Target, ABM domain-containing protein: MKISNPDWILMANLTIVAHINAKEDQVELVKSELLKLIPPTLKEEGCLNYDLHQDNENPAHFMFYENWESRELWQQHSAGQPLKDFGAATEGAVEGIQIHEMTQIV

Starting nanobody, numbered sequentially along the chain: DVQLVESGGGLVQPGGSLRLSCVASGFIIFFRDMGWVRQAPGKGLEWVSEIEMDEKTYYADSVKGRFAISRDNAKNTLYLQMNRLKPEDTAVYYCARGEVRDGDYDYAGQGTQVTVSS

In silico complex, binder last:
Amino acid sequence: MKISNPDWILMANLTIVAHINAKEDQVELVKSELLKLIPPTLKEEGCLNYDLHQDNENPAHFMFYENWESRELWQQHSAGQPLKDFGAATEGAVEGIQIHEMTQIV
Amino acid sequence: DVQLVESGGGLVQPGGSLRLSCVASGFIIFFRDMGWVRQAPGKGLEWVSEIEMDEKTYYADSVKGRFAISRDNAKNTLYLQMNRLKPEDTAVYYCARGEVRDGDYDYAGQGTQVTVSS
């Protein structure tokens, strides 16, 4: 076994798993606004996928599974106008978020 | 209801350190630029530091290299680490939320007193 393969480790994409929890009486608003993020995000530099999920047992829980070519390009997305608009449109409707930055192993 | 609650102020000798905290409620700090401003006795408001949504950080020249702004999105909390404190850092420190369309801050907390005195 070669003791290193630094090229694929150093060039690995960034995986983001983002959890969004809506207030129970705001689920449809939050879902509608999350859906608006998808078309512009798929056009952004470095976005490889941007997949929105809703928890089958908790409809107020949403999850994005995303891959980006770099952390820098994801950071540009995180400060982009679509996310600013989302934050404004859903103010008071989101209970919380958690974001996990991950590296794909296999 | 939007609320920003600062804490961590106190009396400290010159050269000491303090860590300020600001717990936000009514909004998610991840979606906003956040900052610290301060007001010394008898003076106007002075901008201190800002952290943007992309985590880029900015500092007033008077605090650069001594203060560090950070946030914890899971706790919805903003921090200001203050090191090598000087008497001129004496002020009420306010946590502030950036306006969505940029420009001014649109909300600030009640403030926490920091006093640097020998």

All structures and outcomes here were computed rather than measured, and real binding may differ.

## Mutant 1: Ile28Pro

Binder Ile28 lay against target Val94, Gly96 and Ile97. The change to proline was predicted to weaken binding greatly. No reliable complex emerged, perhaps because proline constrained the loop beside this target strand.

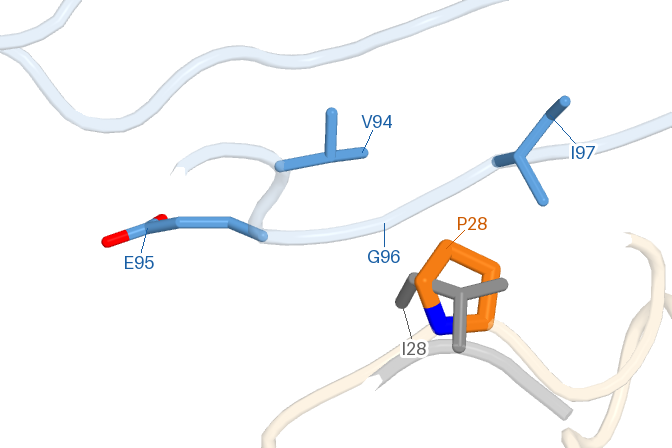
Ile28Pro near target Val94 to Ile97, with the old side chain gray, the new one orange and target residues blue. Here and below, any dashes link polar atoms that lie close in one sampled model; a bond that most other predictions lack is treated as absent in the text.

## Mutant 2: Arg32Tyr

Binder Arg32 formed a salt bridge with target Glu91. As a variant of the parent sequence, Arg32Tyr was a stronger predicted binder and was carried forward. Tyrosine hydrogen-bonded to both Glu91 and the backbone of target Gly87, and that second anchor may have helped in this background.

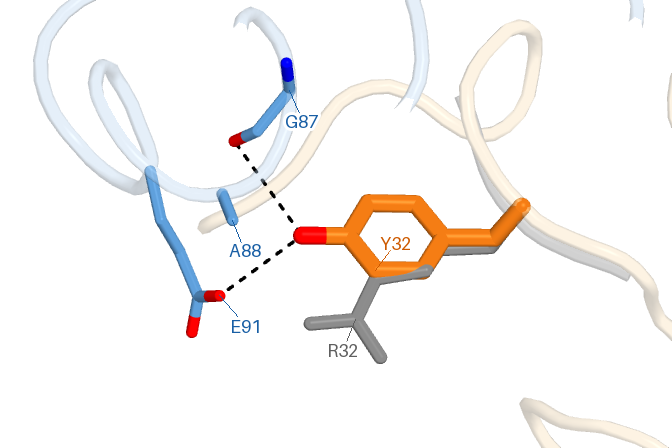
Arg32Tyr near target Gly87, Ala88 and Glu91.

## Mutant 3: Met53Gln

Binder Met53 rested on target Ser78, Ala79 and Lys84. Met53Gln made for an essentially unchanged binder in the prediction and was not kept. Glutamine still touched Ala79 and Lys84 and hydrogen-bonded to the Ser78 backbone, possibly just repaying the cost of burying an amide.

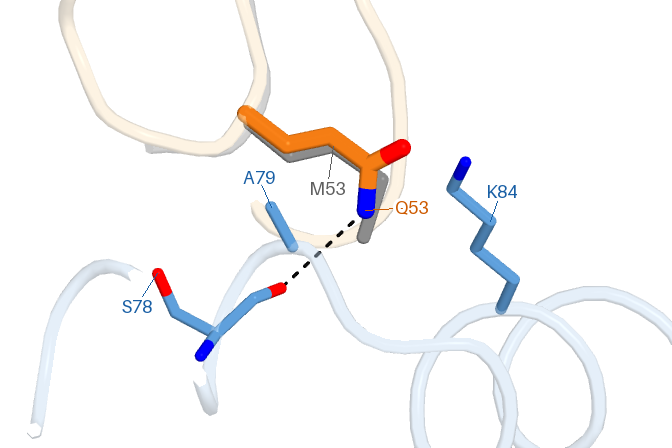
Met53Gln near target Ser78, Ala79 and Lys84.

## Mutant 4: Ile28Val and Phe30Leu

Binder Ile28 touched target Val94, Gly96 and Ile97, while Phe30 touched target Ser78, Ile97 and Ile99. Together the changes weakened predicted binding sharply. The nanobody had no dependable placement, suggesting that smaller hydrophobic side chains filled this surface poorly.

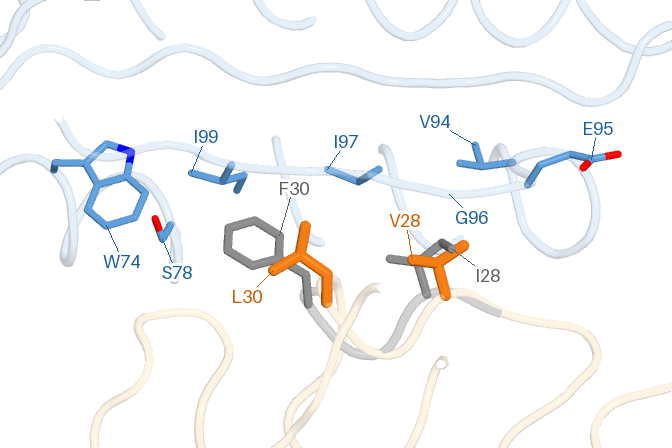
Ile28Val and Phe30Leu near target Ser78, Val94, Ile97 and Ile99.

## Mutant 5: Phe30Tyr and Tyr32Arg

Binder Phe30 sat against target Ser78, Ile97 and Ile99, and Tyr32 hydrogen-bonded to target Gly87 and Glu91. This variant was modelled as a much weaker binder than the parent sequence. Its contacts were uncertain, but arginine had been accommodated in the starting design, so suspicion fell on the new hydroxyl near the target isoleucines.

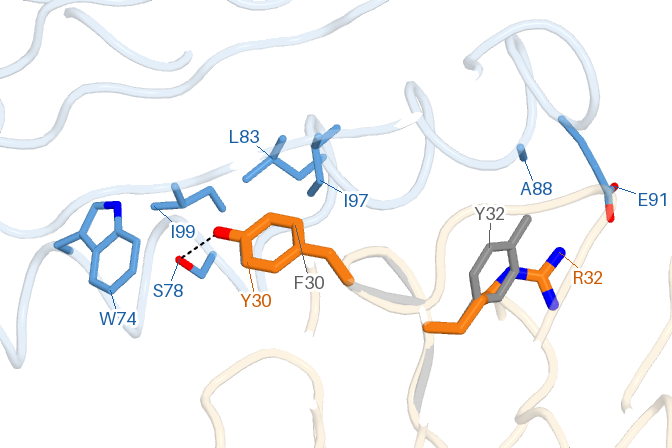
Phe30Tyr and Tyr32Arg near target Ser78, Glu91, Ile97 and Ile99.

## Mutant 6: Met53Val and Asp54Leu

Binder Met53 contacted target Ser78, Ala79 and Lys84; Asp54 touched target Gln75 and Ala79, with a backbone hydrogen bond to Gln75. Against the target, the pair made for a far worse predicted binder. No clear pose resulted, and the two branched side chains may have suited this loop poorly.

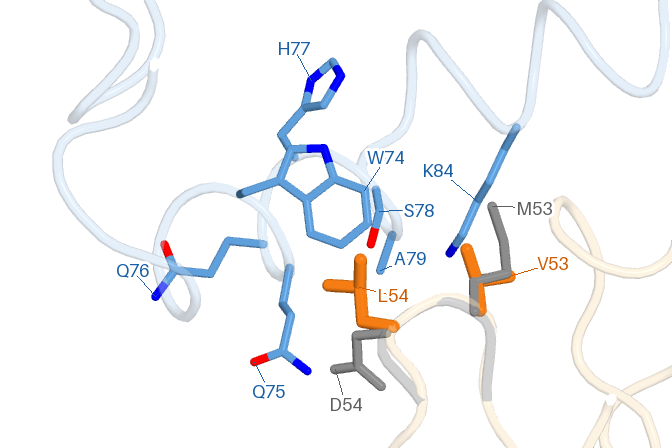
Met53Val and Asp54Leu overlaid on the parent pose, near target Gln75, Ser78, Ala79 and Lys84.

## Mutant 7: Ile28Phe and Phe31Trp

Binder Ile28 met target Val94, Gly96 and Ile97, and Phe31 lay on the target helix at Leu83, Phe86 and Gly87. Enlarging both was predicted to weaken binding severely. The complex could not be placed with confidence, plausibly because the larger rings crowded the interface.

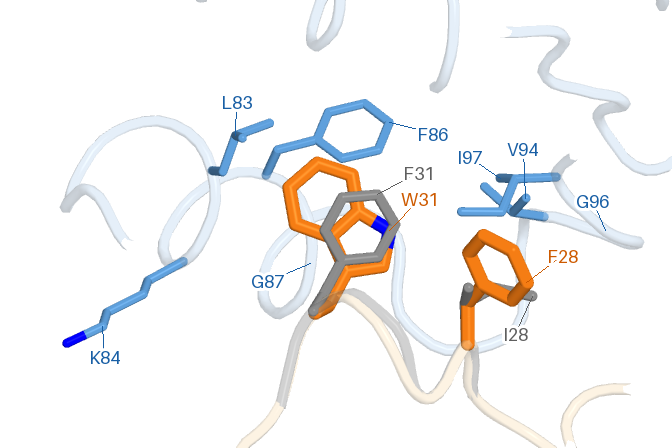
Ile28Phe and Phe31Trp overlaid on the parent pose, near target Leu83, Phe86, Val94 and Ile97.

## Mutant 8: Phe31Asn and Tyr32Leu

Binder Phe31 covered target Leu83, Phe86 and Gly87, while Tyr32 bonded to target Gly87 and Glu91. Relative to the parent sequence, this mutant was a much weaker computed binder. It lacked a trustworthy pose, probably because aromatic packing and hydrogen bonding were removed together.

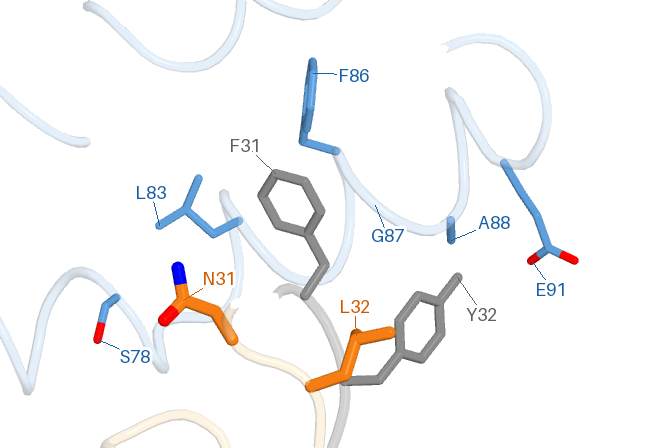
Phe31Asn and Tyr32Leu overlaid on the parent pose, near target Leu83, Phe86, Gly87 and Glu91.

## Mutant 9: Phe30Lys and Met53Glu

Binder Phe30 touched target Ile97 and Ile99, Met53 touched target Ala79 and Lys84, and both reached target Ser78. The changes made for a far worse modelled binder. No convincing arrangement appeared, and burying charges in place of hydrophobic groups was likely costly.

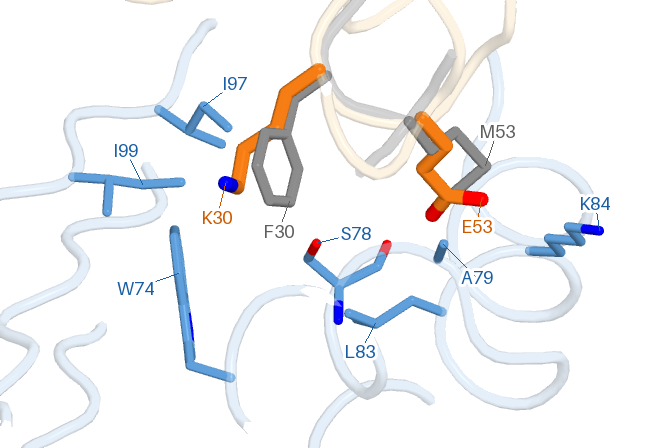
Phe30Lys and Met53Glu overlaid on the parent pose, near target Ser78, Lys84, Ile97 and Ile99.

## Mutant 10: Ile28Arg and Met53Gln

Binder Ile28 lay on target Val94, Gly96 and Ile97, and Met53 on target Ser78, Ala79 and Lys84. The pair weakened predicted binding. Arg28 kept the old contacts and added target Glu95, including a hydrogen bond to its backbone, while binder Phe31 gained target Ile97. Gln53 touched only Ala79 and Lys84. The added contacts did not explain the decline, although partly burying arginine may have carried a cost.

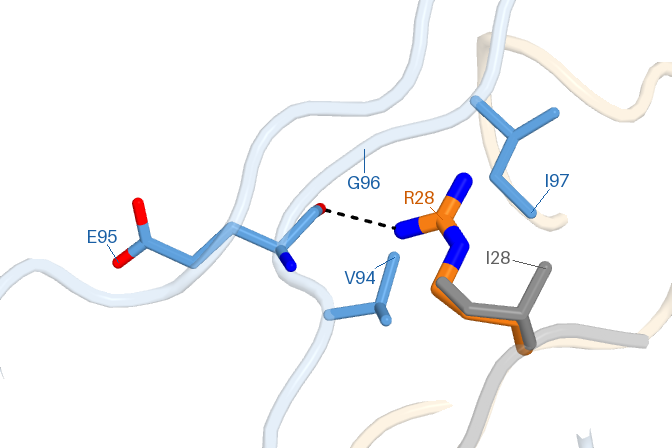
Ile28Arg near target Val94, Glu95, Gly96 and Ile97.

## Mutant 11: Phe30Met and Met53Trp

Binder Phe30 and Met53 shared target Ser78, the former also meeting target Ile97 and Ile99, the latter Ala79 and Lys84. This variant was expected to be a much weaker binder than the parent sequence. Its pose was unresolved, hinting that shape mattered as well as hydrophobicity.

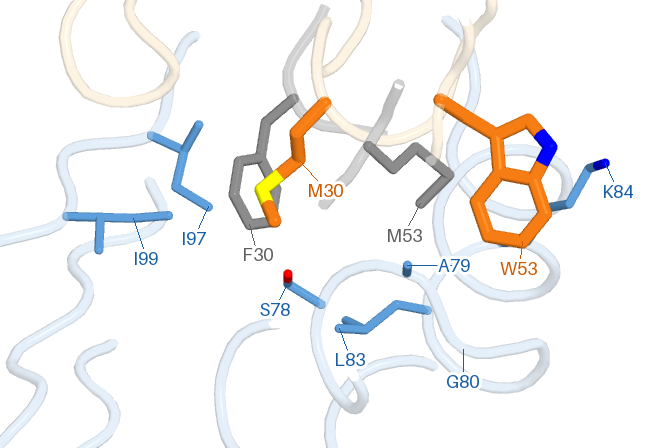
Phe30Met and Met53Trp near target Ser78, Ala79, Lys84, Ile97 and Ile99.

## Mutant 12: Ile28Tyr and Tyr32Phe

Binder Ile28 contacted target Val94, Gly96 and Ile97, and Tyr32 hydrogen-bonded to target Gly87 and Glu91. Against the target, these changes made for a far worse predicted binder. No reliable contacts could be read; extra bulk at 28, the missing hydroxyl at 32, or both could have been responsible.

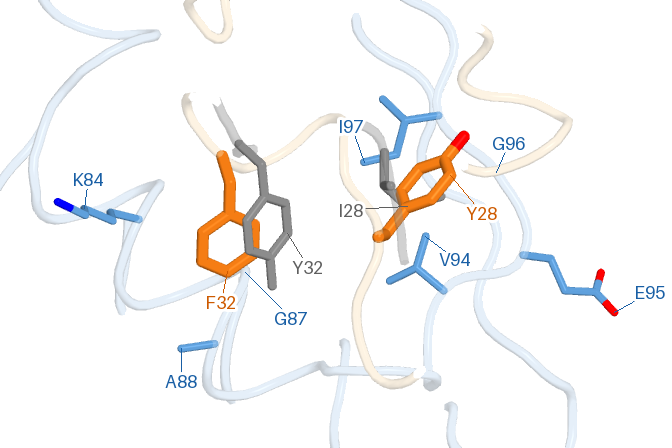
Ile28Tyr and Tyr32Phe near target Gly87, Ala88, Val94 and Ile97.

## Mutant 13: Asp54Gly

Binder Asp54 touched target Ala79 and Gln75, making a backbone hydrogen bond to the latter. Asp54Gly left predicted binding about unchanged and was not kept. Glycine only grazed target Gln75, Ser78 and Ala79. Binder Gly26 lost its backbone bond to target Gly92, Met53 its contact with target Ala79, and Glu55 its salt bridge to target Arg71. Glycine's backbone freedom may have offset these losses.

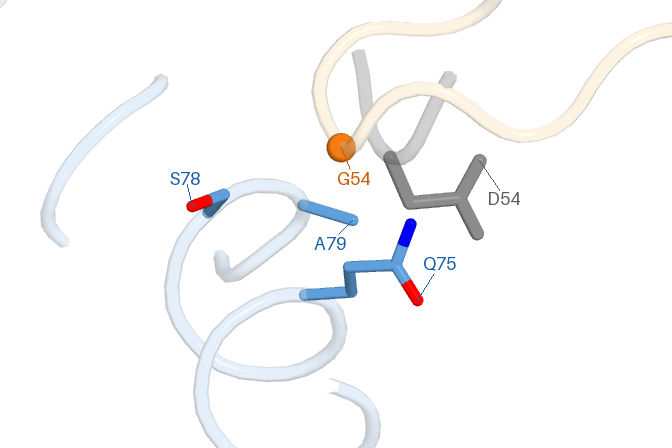
Asp54Gly near target Gln75, Ser78 and Ala79.

## Mutant 14: Ile28Arg and Asp54Asn

Binder Ile28 rested on target Val94, Gly96 and Ile97, and Asp54 on target Gln75 and Ala79. As a variant of the parent sequence, this was a much weaker modelled binder. No credible complex formed. Ile28Arg had now featured in two setbacks, though never alone.

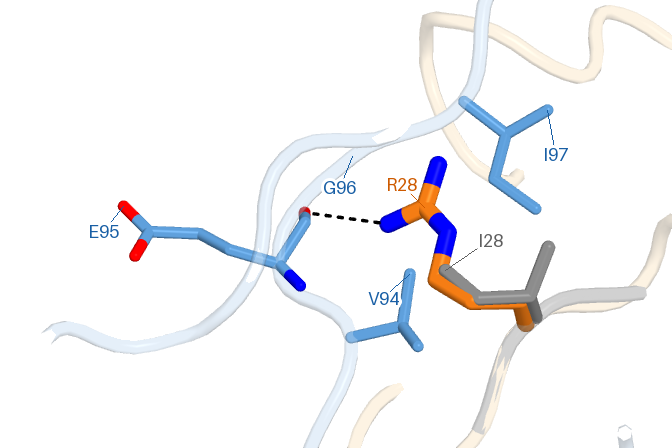
Ile28Arg beside target Val94 to Ile97.

## Mutant 15: Phe31Leu and Tyr32Lys

Binder Phe31 met target Leu83, Phe86 and Gly87, and Tyr32 bonded to target Gly87 and Glu91. The pair made for a worse predicted binder. Leu31 exchanged Leu83 for target Ile97, which binder Phe30 no longer touched, and Lys32 scarcely reached Glu91. Rearranged packing and lost hydrogen bonds may both have contributed.

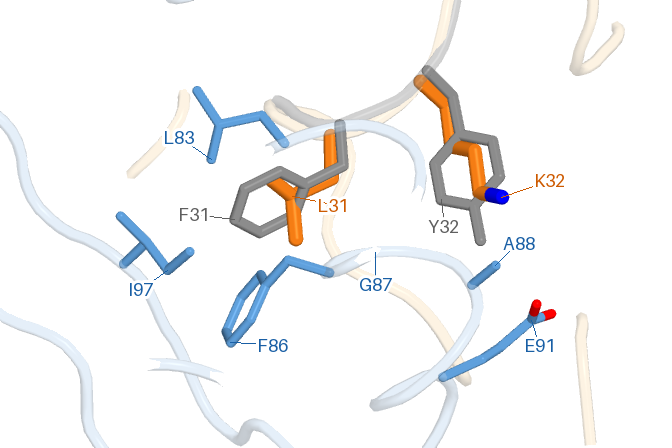
Phe31Leu and Tyr32Lys near target Leu83, Phe86, Glu91 and Ile97.

## Mutant 16: Phe30Asn and Asp54Asn

Binder Phe30 lay against target Ser78, Ile97 and Ile99, and Asp54 against target Gln75 and Ala79. The two asparagines greatly weakened computed binding. Placement became uncertain, perhaps because a small amide could not cover the target isoleucines.

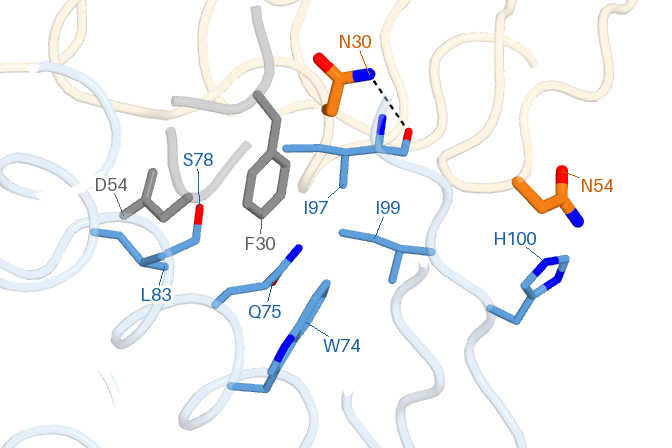
Phe30Asn and Asp54Asn near target Gln75, Ser78, Ile97 and Ile99.

## Mutant 17: Phe27His and Phe31Asp

Binder Phe27 only brushed target Glu91, whereas Phe31 sat on target Leu83, Phe86 and Gly87. This mutant was predicted to be a far weaker binder than the parent sequence. It had no dependable pose, and a carboxylate facing the hydrophobic helix surface seemed the likelier cause.

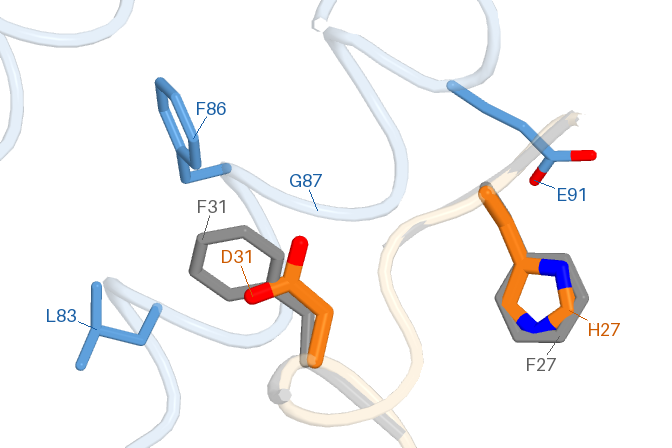
Phe27His and Phe31Asp overlaid on the parent pose, near target Leu83, Phe86, Gly87 and Glu91.

## Mutant 18: Met53Gln and Asp54Gly

Binder Met53 touched target Ser78, Ala79 and Lys84, and Asp54 touched target Gln75 and Ala79. Together the changes made for a better predicted binder, and both entered the parent sequence. Gln53 kept Ala79 and Lys84 and hydrogen-bonded to the backbones of target Ser78 and Gly80, while Gly54 made only faint contact. Neither change had helped alone, so glycine may have let the loop position glutamine for the second bond.

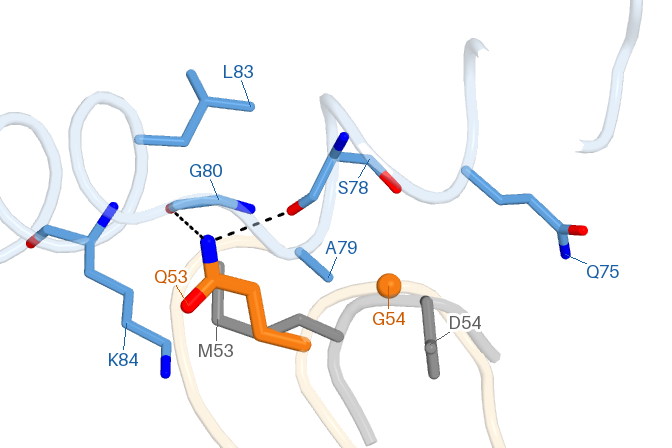
Met53Gln and Asp54Gly near target Gln75, Ser78, Ala79, Gly80 and Lys84.

## Mutant 19: Tyr32Arg and Asp102Thr

Binder Tyr32 now hydrogen-bonded only to target Glu91, and binder Asp102 had no consistent target contact. The pair strengthened predicted binding and was kept. Arg32 hardly reached Glu91, and Thr102 found no steady partner, so the contacts did not explain the gain. A less negative binder might have suited this acidic target, but neither change was tested alone in this background.

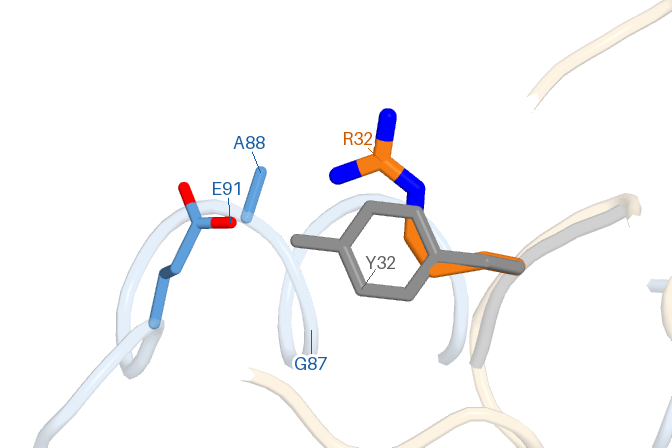
Tyr32Arg near target Gly87, Ala88 and Glu91.

## The resulting design

Best sequence overall: DVQLVESGGGLVQPGGSLRLSCVASGFIIFFRDMGWVRQAPGKGLEWVSEIEQGEKTYYADSVKGRFAISRDNAKNTLYLQMNRLKPEDTAVYYCARGEVRTGDYDYAGQGTQVTVSS

With position 32 back to arginine, this design differed from the start by Met53Gln, Asp54Gly and Asp102Thr. It was predicted to bind far better than the starting nanobody, with moderate confidence in the interface.

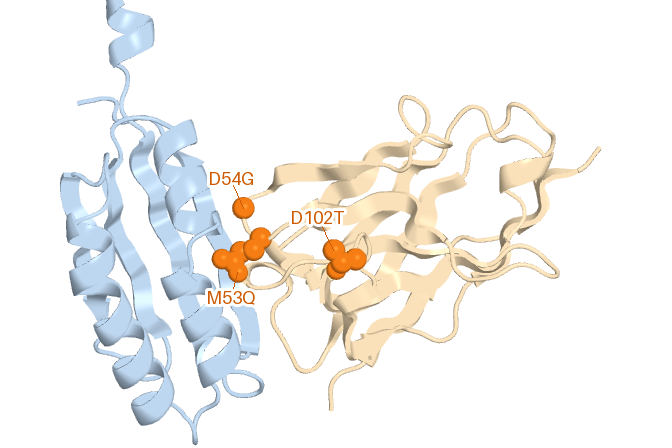
The final complex, with the target pale blue, the binder pale orange and side chains that differ from the start as orange spheres.

## What the predictions favored

The predictions favored a hydrophobic core of binder Ile28 on target Val94, Gly96 and Ile97, Phe30 on target Ile97 and Ile99, and Phe31 on target Leu83, Phe86 and Gly87. Beside it, they favored glutamine at 53 to hydrogen-bond to the target backbone, paired with glycine at 54.

At the edges, binder Glu55 and Arg97 formed salt bridges with target Arg71 and Glu91 respectively, although Glu55 also sat near the like charge of target Glu101. Binder Phe27 rested against target Glu91, and the choice of tyrosine or arginine at 32 depended on the accompanying changes.

The main thing to avoid was disturbing positions 28, 30 and 31. Every mutant that altered one fared worse in the predictions, whether the replacement was smaller, larger, polar or charged, though only Ile28Pro was tested on its own.